The target is 8-oxo-dGTP diphosphatase from Alphaproteobacteria, possibly a single domain of it.

Target sequence: MTKLVLVVAAALFNERGEVLLAQRPEGKSMAGLWEFPGGKIEAGETPEIALARELNEELGIVCKPEDFQSITFVSHSYEDFHLLMPLFGLKEWRGELRSIEGQVLEWVNIDRLHDYPAPAADIPIFNELIARKHHAETSEKARDCL

Starting minibinder sequence: SLSPREKEIILSAMQRMKDQYDDAVKEIEEASGDGDEEAEEAIEILRRFYEDNQKQSLDLLNQ

Co-folded model of the target and the binder:
Amino acid sequence: MTKLVLVVAAALFNERGEVLLAQRPEGKSMAGLWEFPGGKIEAGETPEIALARELNEELGIVCKPEDFQSITFVSHSYEDFHLLMPLFGLKEWRGELRSIEGQVLEWVNIDRLHDYPAPAADIPIFNELIARKHHAETSEKARDCL
Amino acid sequence: SLSPREKEIILSAMQRMKDQYDDAVKEIEEASGDGDEEAEEAIEILRRFYEDNQKQSLDLLNQ
Repeated sequence: MTKLVLVVAAALFNERGEVLLAQRPEGKSMAGLWEFPGGKIEAGETPEIALARELNEELGIVCKPEDFQSITFVSHSYEDFHLLMPLFGLKEWRGELRSIEGQVLEWVNIDRLHDYPAPAADIPIFNELIARKHHAETSEKARDCL
Repeated sequence: SLSPREKEIILSAMQRMKDQYDDAVKEIEEASGDGDEEAEEAIEILRRFYEDNQKQSLDLLNQ
């Protein structure tokens, strides 16, 4: 009975370790919110093929599906549907990153992710990326206190 | 090679992923009926994603 929505998203990382967020343009649902680039998985596509297609359509870059590295996923119940969204990481691509669909693009320091208003589904991803970084920092601080 | 702290980060992330995966499969199965093709496809996509993630993590731990 519950409708399933299958979406795939990318955490693109630059050489500074920042991650790319895209702001939803005016006139779309959740306008002004920041999200990871991606889109629906279409019939007959693997998640990686769908993601490569979406990144080309939205950002103009060419990605090899085999270069995507799984990071985490979102499984989130909304009132009318259930979202399943695998998140892949990528550090290298071909072509110049550009906003094809009018979204504002920003490289974001992982420590500052929560400064960006985002859909509820993206918050657990923010938490996971921050936890991987803060886990290292927390262990370093704990060692200093001992 | 990886420091003990880097290994701890990877192991913690692997455990979070396992728990999240188990919960997500249960949620999808509970929300759907037997023979629901969309649910079966979603679970298969998630299973492959999970297995690839665990393999990536194991490869890092063993490098």

Every structure and every effect on binding described here comes from computation, not experiment.

## Variant 1: R16H

Relative to the starting design, R16H is predicted to weaken the association with the target. Arg16, in the binder's first helix, forms a salt bridge with target Glu128, whereas histidine makes no steady contact. Shorter and mostly uncharged, it is probably a poor partner for that carboxylate. The starting design remains the current lead.

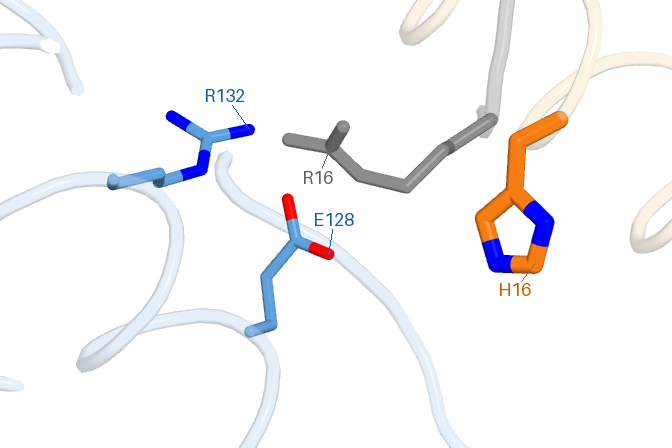
R16H near target Glu128 and Arg132, with the old side chain in gray, the new one in orange and target residues in blue. Here and below, any dashes link polar atoms that lie close in one sampled model; some don't hold up in repeat predictions, and the text doesn't count them.

## Variant 2: L46M

When L46M is introduced, the modelled complex is weaker. Leu46, in the binder's second helix, packs against Phe73 and Leu84 on the target's strands. Methionine keeps Phe73 but trades Leu84 for Pro86, and binder Glu27 loses its hydrogen bond to target Ser75. Branched leucine may fit this hydrophobic surface better than a flexible, linear chain, and it is retained.

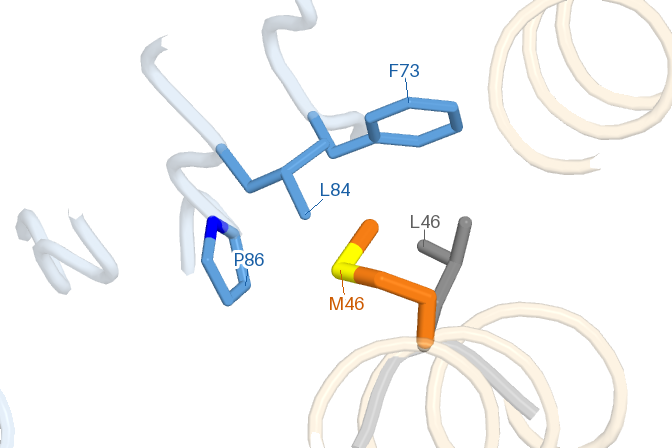
L46M with target Phe73, Leu84 and Pro86.

## Variant 3: R5E/Q20R

The R5E/Q20R variant's predicted affinity is about the same as that of the current lead. In the first helix, Arg5 only grazes target His135 and Ser139, so glutamate has little contact to lose. Arg20 preserves the packing of Gln20 on target Phe73 and its hydrogen bond to that residue's backbone, though not the bond to Thr72. Neither replacement is kept.

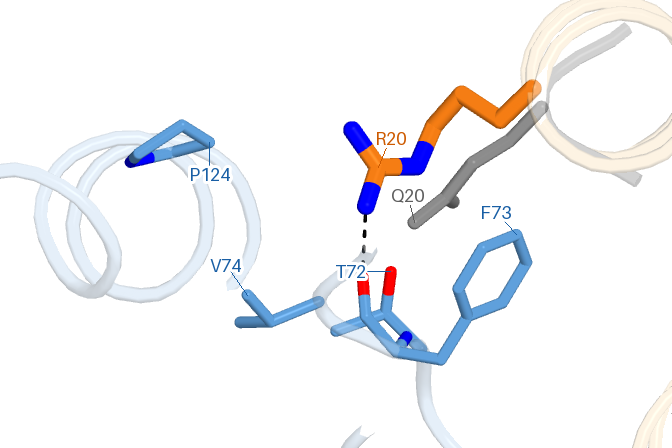
Q20R with target Thr72, Phe73, Val74 and Pro124.

## Variant 4: M17F/D52G

With M17F/D52G, computed binding weakens sharply. Met17, in the first helix, lies against target Thr72 and Phe73, but phenylalanine contacts only Phe73. Gly52 removes an aspartate that sits unfavorably close to target Glu48, yet neighboring binder Asn53 loses part of its hydrogen bonding to target Ser70. A poorly fitting ring or a second helix loosened by glycine could be responsible, and the two cannot be separated here. The pair is discarded.

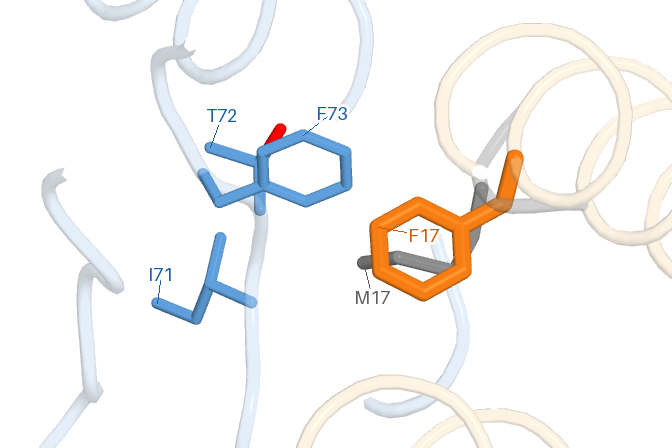
M17F with target Ile71, Thr72 and Phe73.

## Variant 5: A31L

With A31L, the design likely ranks above the current lead as a binder. Ala31, at the end of the first helix, scarcely reaches target Met1 and Thr2, while leucine packs against Thr2 and His82. Binder Glu27 also gains a hydrogen bond to target Ser77, and binder Glu41 settles against target Leu6. The larger nonpolar side chain appears to cover surface that alanine leaves open. This variant becomes the current lead.

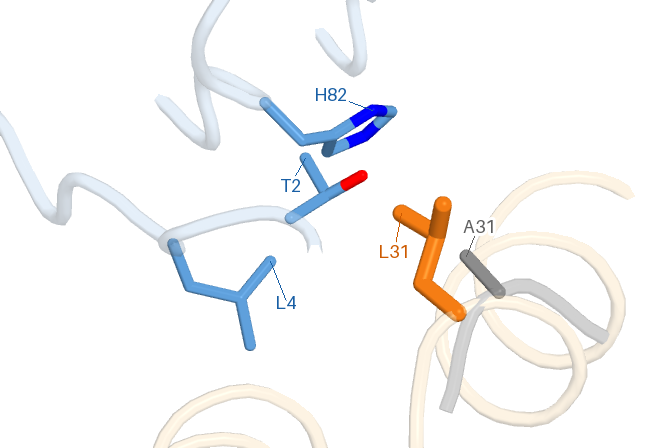
A31L with target Thr2, Leu4 and His82.

## Variant 6: A42E

Following A42E, the complex is predicted to be far less stable. Ala42, in the second helix, lightly touches target Leu4, Leu6 and Leu84. The variant cannot be placed reliably on the target, so its contacts are unknown. Plausibly, glutamate is too large for this site and too costly to strip of water among leucines. It is not adopted.

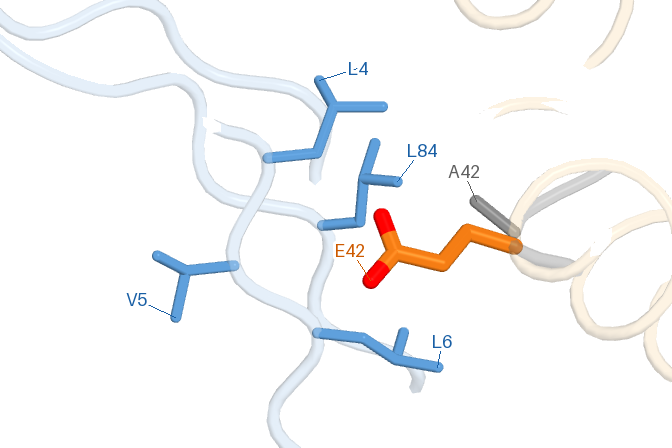
A42E with target Leu4, Val5, Leu6 and Leu84.

## Variant 7: A42G

Relative to the current lead, A42G strengthens the modelled association. Glycine makes the same faint contact with the target leucines as alanine, but binder Ile28 now packs against target Leu84. Removing the methyl group may let the helices sit closer to the strands, which would also fit the result with glutamate. Gly42 joins Leu31 in the current lead.

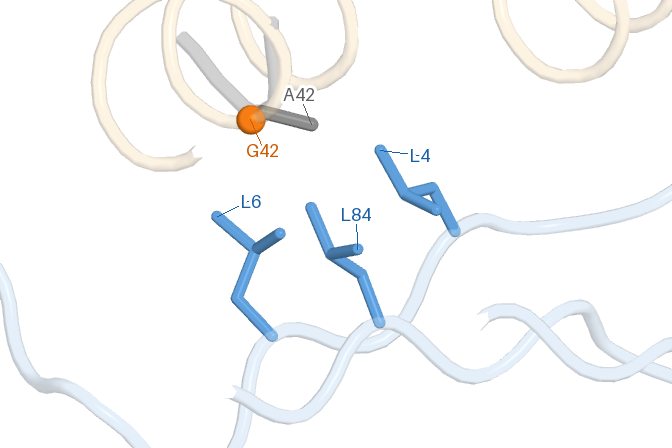
A42G with target Leu4, Leu6 and Leu84.

## Variant 8: D22E/D52K

When D22E/D52K is introduced, the predicted complex is essentially no different in strength. Position 22, in the first helix, has no steady target contact with either acid. Lys52 replaces the like-charge pairing with a salt bridge to target Glu48, hydrogen-bonds to the backbone of Phe68 and packs on Ser70. Binder Gln56, meanwhile, exchanges a hydrogen bond to target Ser70 for packing on Gln69 and Ser70. The improved charge match yields no net gain, and the current lead stands.

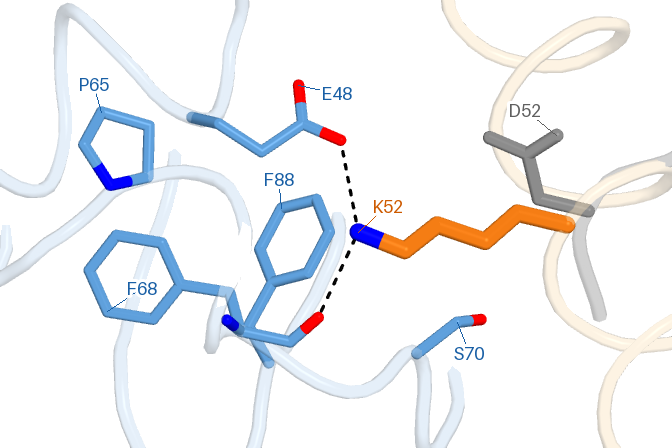
D52K with target Glu48, Pro65, Phe68, Ser70 and Phe88.

## Variant 9: S57L

The S57L variant's computed affinity is much lower than that of the current lead. Neither serine nor leucine at this position, late in the second helix, makes steady contact with the target, so the contacts do not explain the loss. An effect on the binder's own fold is possible. Ser57 stays.

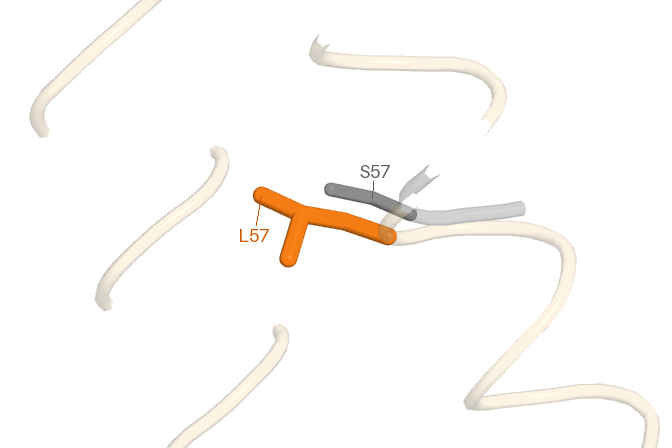
S57L, with no target residue close enough to be drawn.

## Variant 10: Q20R/D36S

With Q20R/D36S, predicted binding weakens. Arg20 keeps the packing and backbone hydrogen bond that glutamine makes with target Phe73, and here adds a hydrogen bond to Thr72. Position 36, in the loop between the binder's helices, has no steady target contact before or after. The decline is not evident from these contacts and cannot be assigned to either replacement. Both are set aside.

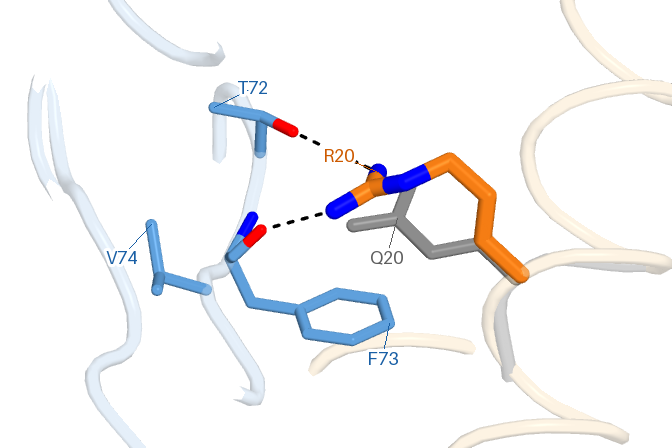
Q20R with target Thr72, Phe73 and Val74.

## Variant 11: S32F

With S32F, the design likely ranks alongside the current lead as a binder. Ser32, in the binder's loop, makes no lasting contact, whereas phenylalanine lies against target Thr2, Lys3, Leu4 and His82. Binder Glu27, however, loses its hydrogen bond to target Ser75. That loss may offset the new packing, or packing near the target's N-terminus may be worth little from this position. Serine is retained.

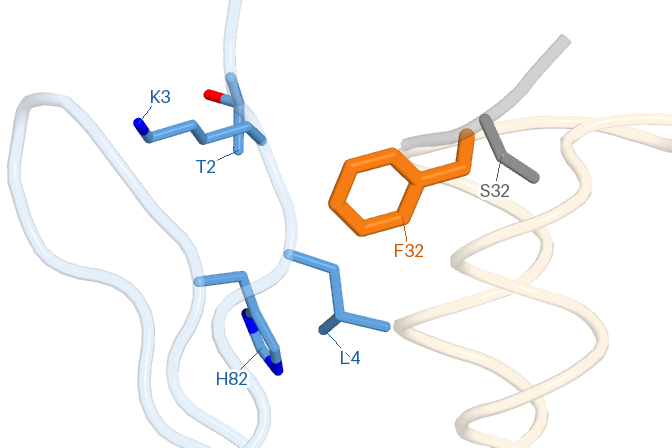
S32F with target Thr2, Lys3, Leu4 and His82.

## Variant 12: D52K

Following D52K alone, the modelled complex is about equally stable. Lysine again pairs with target Glu48 and contacts Ser70 and the Phe68 backbone, and binder Gln56 again gives up a hydrogen bond to target Ser70 in favor of packing. Glu22 was therefore probably not masking a benefit earlier. A salt bridge may add little when both charges are already well served by water. The current lead is unchanged.

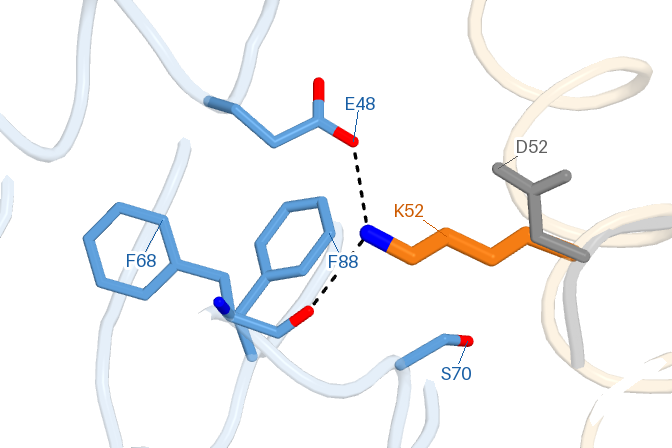
D52K with target Glu48, Phe68, Ser70 and Phe88.

## Variant 13: I45A/Q56H

Relative to the current lead, I45A/Q56H greatly weakens the predicted association. Both positions lie in the second helix. Ile45 packs on target Pro47, which alanine only brushes. Gln56 hydrogen-bonds to the side chain and backbone of target Ser70, while histidine makes only glancing contact with Gln69, Asp144 and Cys145. A hydrophobic contact and a polar anchor are lost together, so their shares of the decline are unknown. Neither replacement is carried forward.

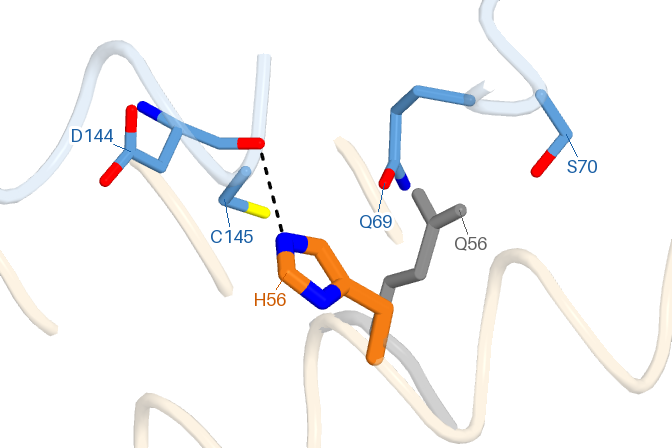
Q56H with target Gln69, Ser70, Asp144 and Cys145.

## Variant 14: I28Q

When I28Q is introduced, the computed complex is much weaker. Ile28, in the first helix, packs against target Leu84, but glutamine merely skims Leu4, His82 and Leu84. Binder Leu46 also loses its contact with target Leu84. A polar amide seems unable to maintain this hydrophobic cluster, to which both helices contribute. Isoleucine is kept.

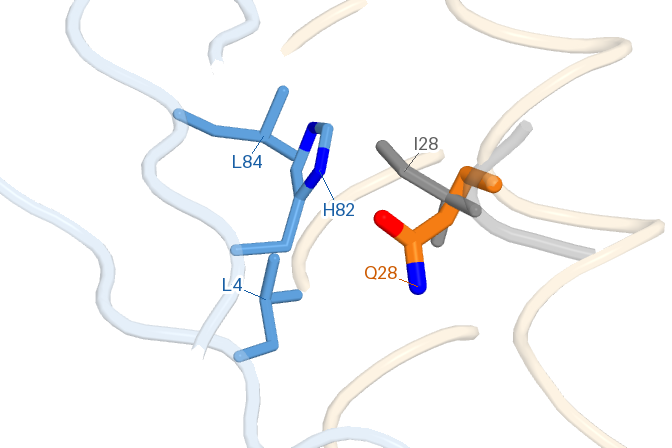
I28Q with target Leu4, His82 and Leu84.

## Variant 15: D52K/N53Y

The D52K/N53Y variant's predicted affinity is higher than that of the current lead. Lys52 bonds to target Glu48 and the Phe68 backbone as before. Tyr53 gives up the hydrogen bonds of asparagine to target Ser70 and instead packs on Ser70 and Ile71, while the backbone of binder Phe49 gains a hydrogen bond to target Ser70. Because D52K alone is neutral on the same lead, the gain points to tyrosine, whose ring probably covers this strand more fully. Whether it needs Lys52 beside it is untested. Both replacements enter the current lead.

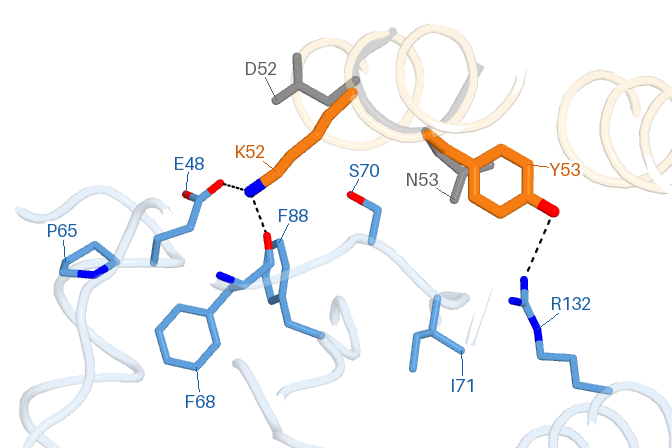
D52K/N53Y with target Glu48, Pro65, Phe68, Ser70, Ile71, Phe88 and Arg132.

## Variant 16: D36S

With D36S, computed binding holds roughly steady. Asp36 now just grazes target Met1, and serine loses even that. Binder Ile45 and Arg48 pick up packing on target Pro86 and Thr46, respectively, without evident benefit. This loop position appears to contribute little to the interface in the current lead, and aspartate remains.

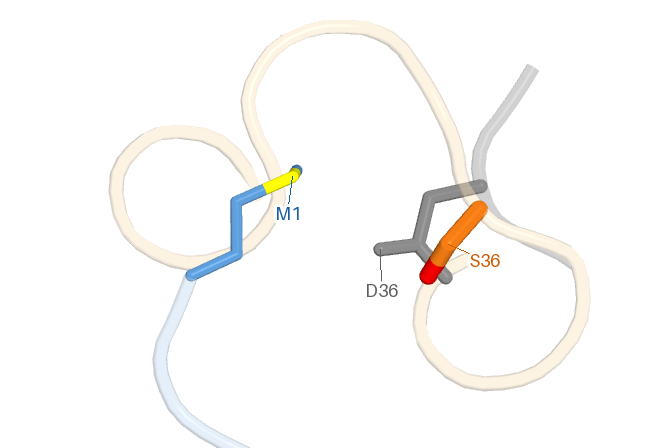
D36S with target Met1.

## Variant 17: I28Y/R48F

With I28Y/R48F, the design likely ranks far below the current lead as a binder. Tyr28 keeps the contact with target Leu84, adds packing on Leu4 and His82, and hydrogen-bonds to Ser75 and His82. Binder Glu27 and Leu31, however, lose their contacts with target His82, and Glu27 its bond to Ser75. In the second helix, Phe48 packs on target Pro47 and Glu48 but forfeits the salt bridge between binder Arg48 and target Glu48. Displacement of neighbors by tyrosine, the lost charge pair, or both may be responsible. The pair is not kept.

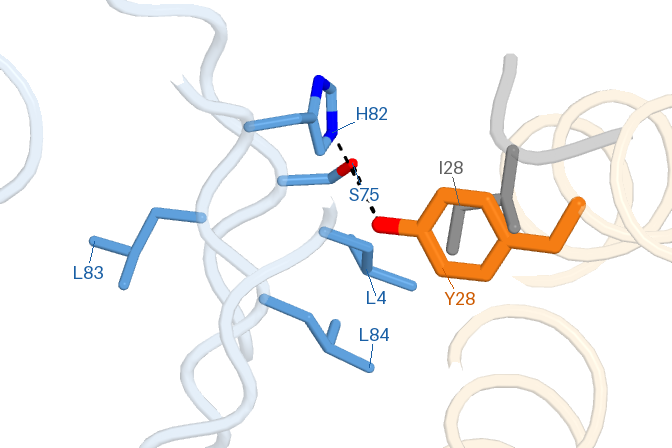
I28Y with target Leu4, Ser75, His82, Leu83 and Leu84.

## The final design and the target's preferences

The best design overall is variant 15, which carries A31L/A42G/D52K/N53Y. Its interface is modelled with confidence, and it is predicted to bind far better than the starting design.

Final sequence: SLSPREKEIILSAMQRMKDQYDDAVKEIEELSGDGDEEAEEGIEILRRFYEKYQKQSLDLLNQ

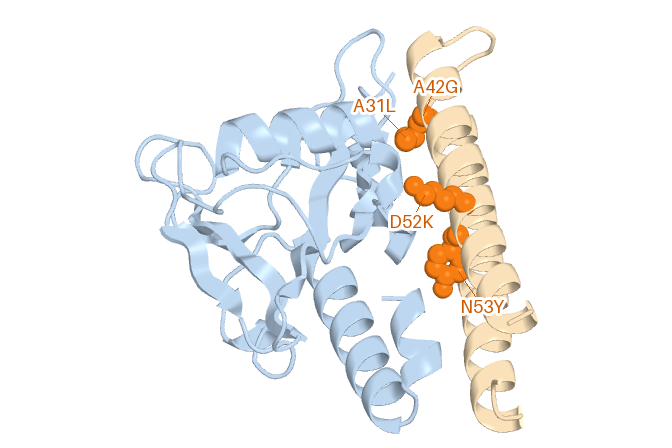
The whole final complex, with the target in pale blue, the binder in pale orange and the side chains that differ from the start as orange spheres.

The predictions favor a binder that covers the target's strands with well-fitted nonpolar side chains. Target Phe73 is central, contacted by binder Met17, Gln20, Ala24, Leu46 and Phe49, the last of which also reaches Pro86 and Phe88. Branched aliphatic residues suit binder positions 28 and 46 against target Leu84, and position 31 against His82, while binder Ile45 covers target Pro47. Position 42, facing the target's leucines, does best with no side chain, and position 53 favors tyrosine over target Ser70 and Ile71, at least alongside Lys52.

Polar contacts surround this core. Binder Gln56 hydrogen-bonds to the backbone of target Ser70, binder Glu27 to target Ser75, and binder Arg48 and Lys52 pair with target Glu48, although the lysine brings no predicted gain alone. Arginine is preferred to histidine at binder position 16, even though its salt bridge is not seen in the final model.

The predictions argue against glutamate at binder position 42, glutamine at 28, methionine at 46 and, for reasons the contacts do not reveal, leucine at 57. They also disfavor M17F/D52G, Q20R/D36S, I45A/Q56H and I28Y/R48F as pairs. Added contacts are not enough in themselves, and new bulk appears most useful where it covers open surface without displacing its neighbors.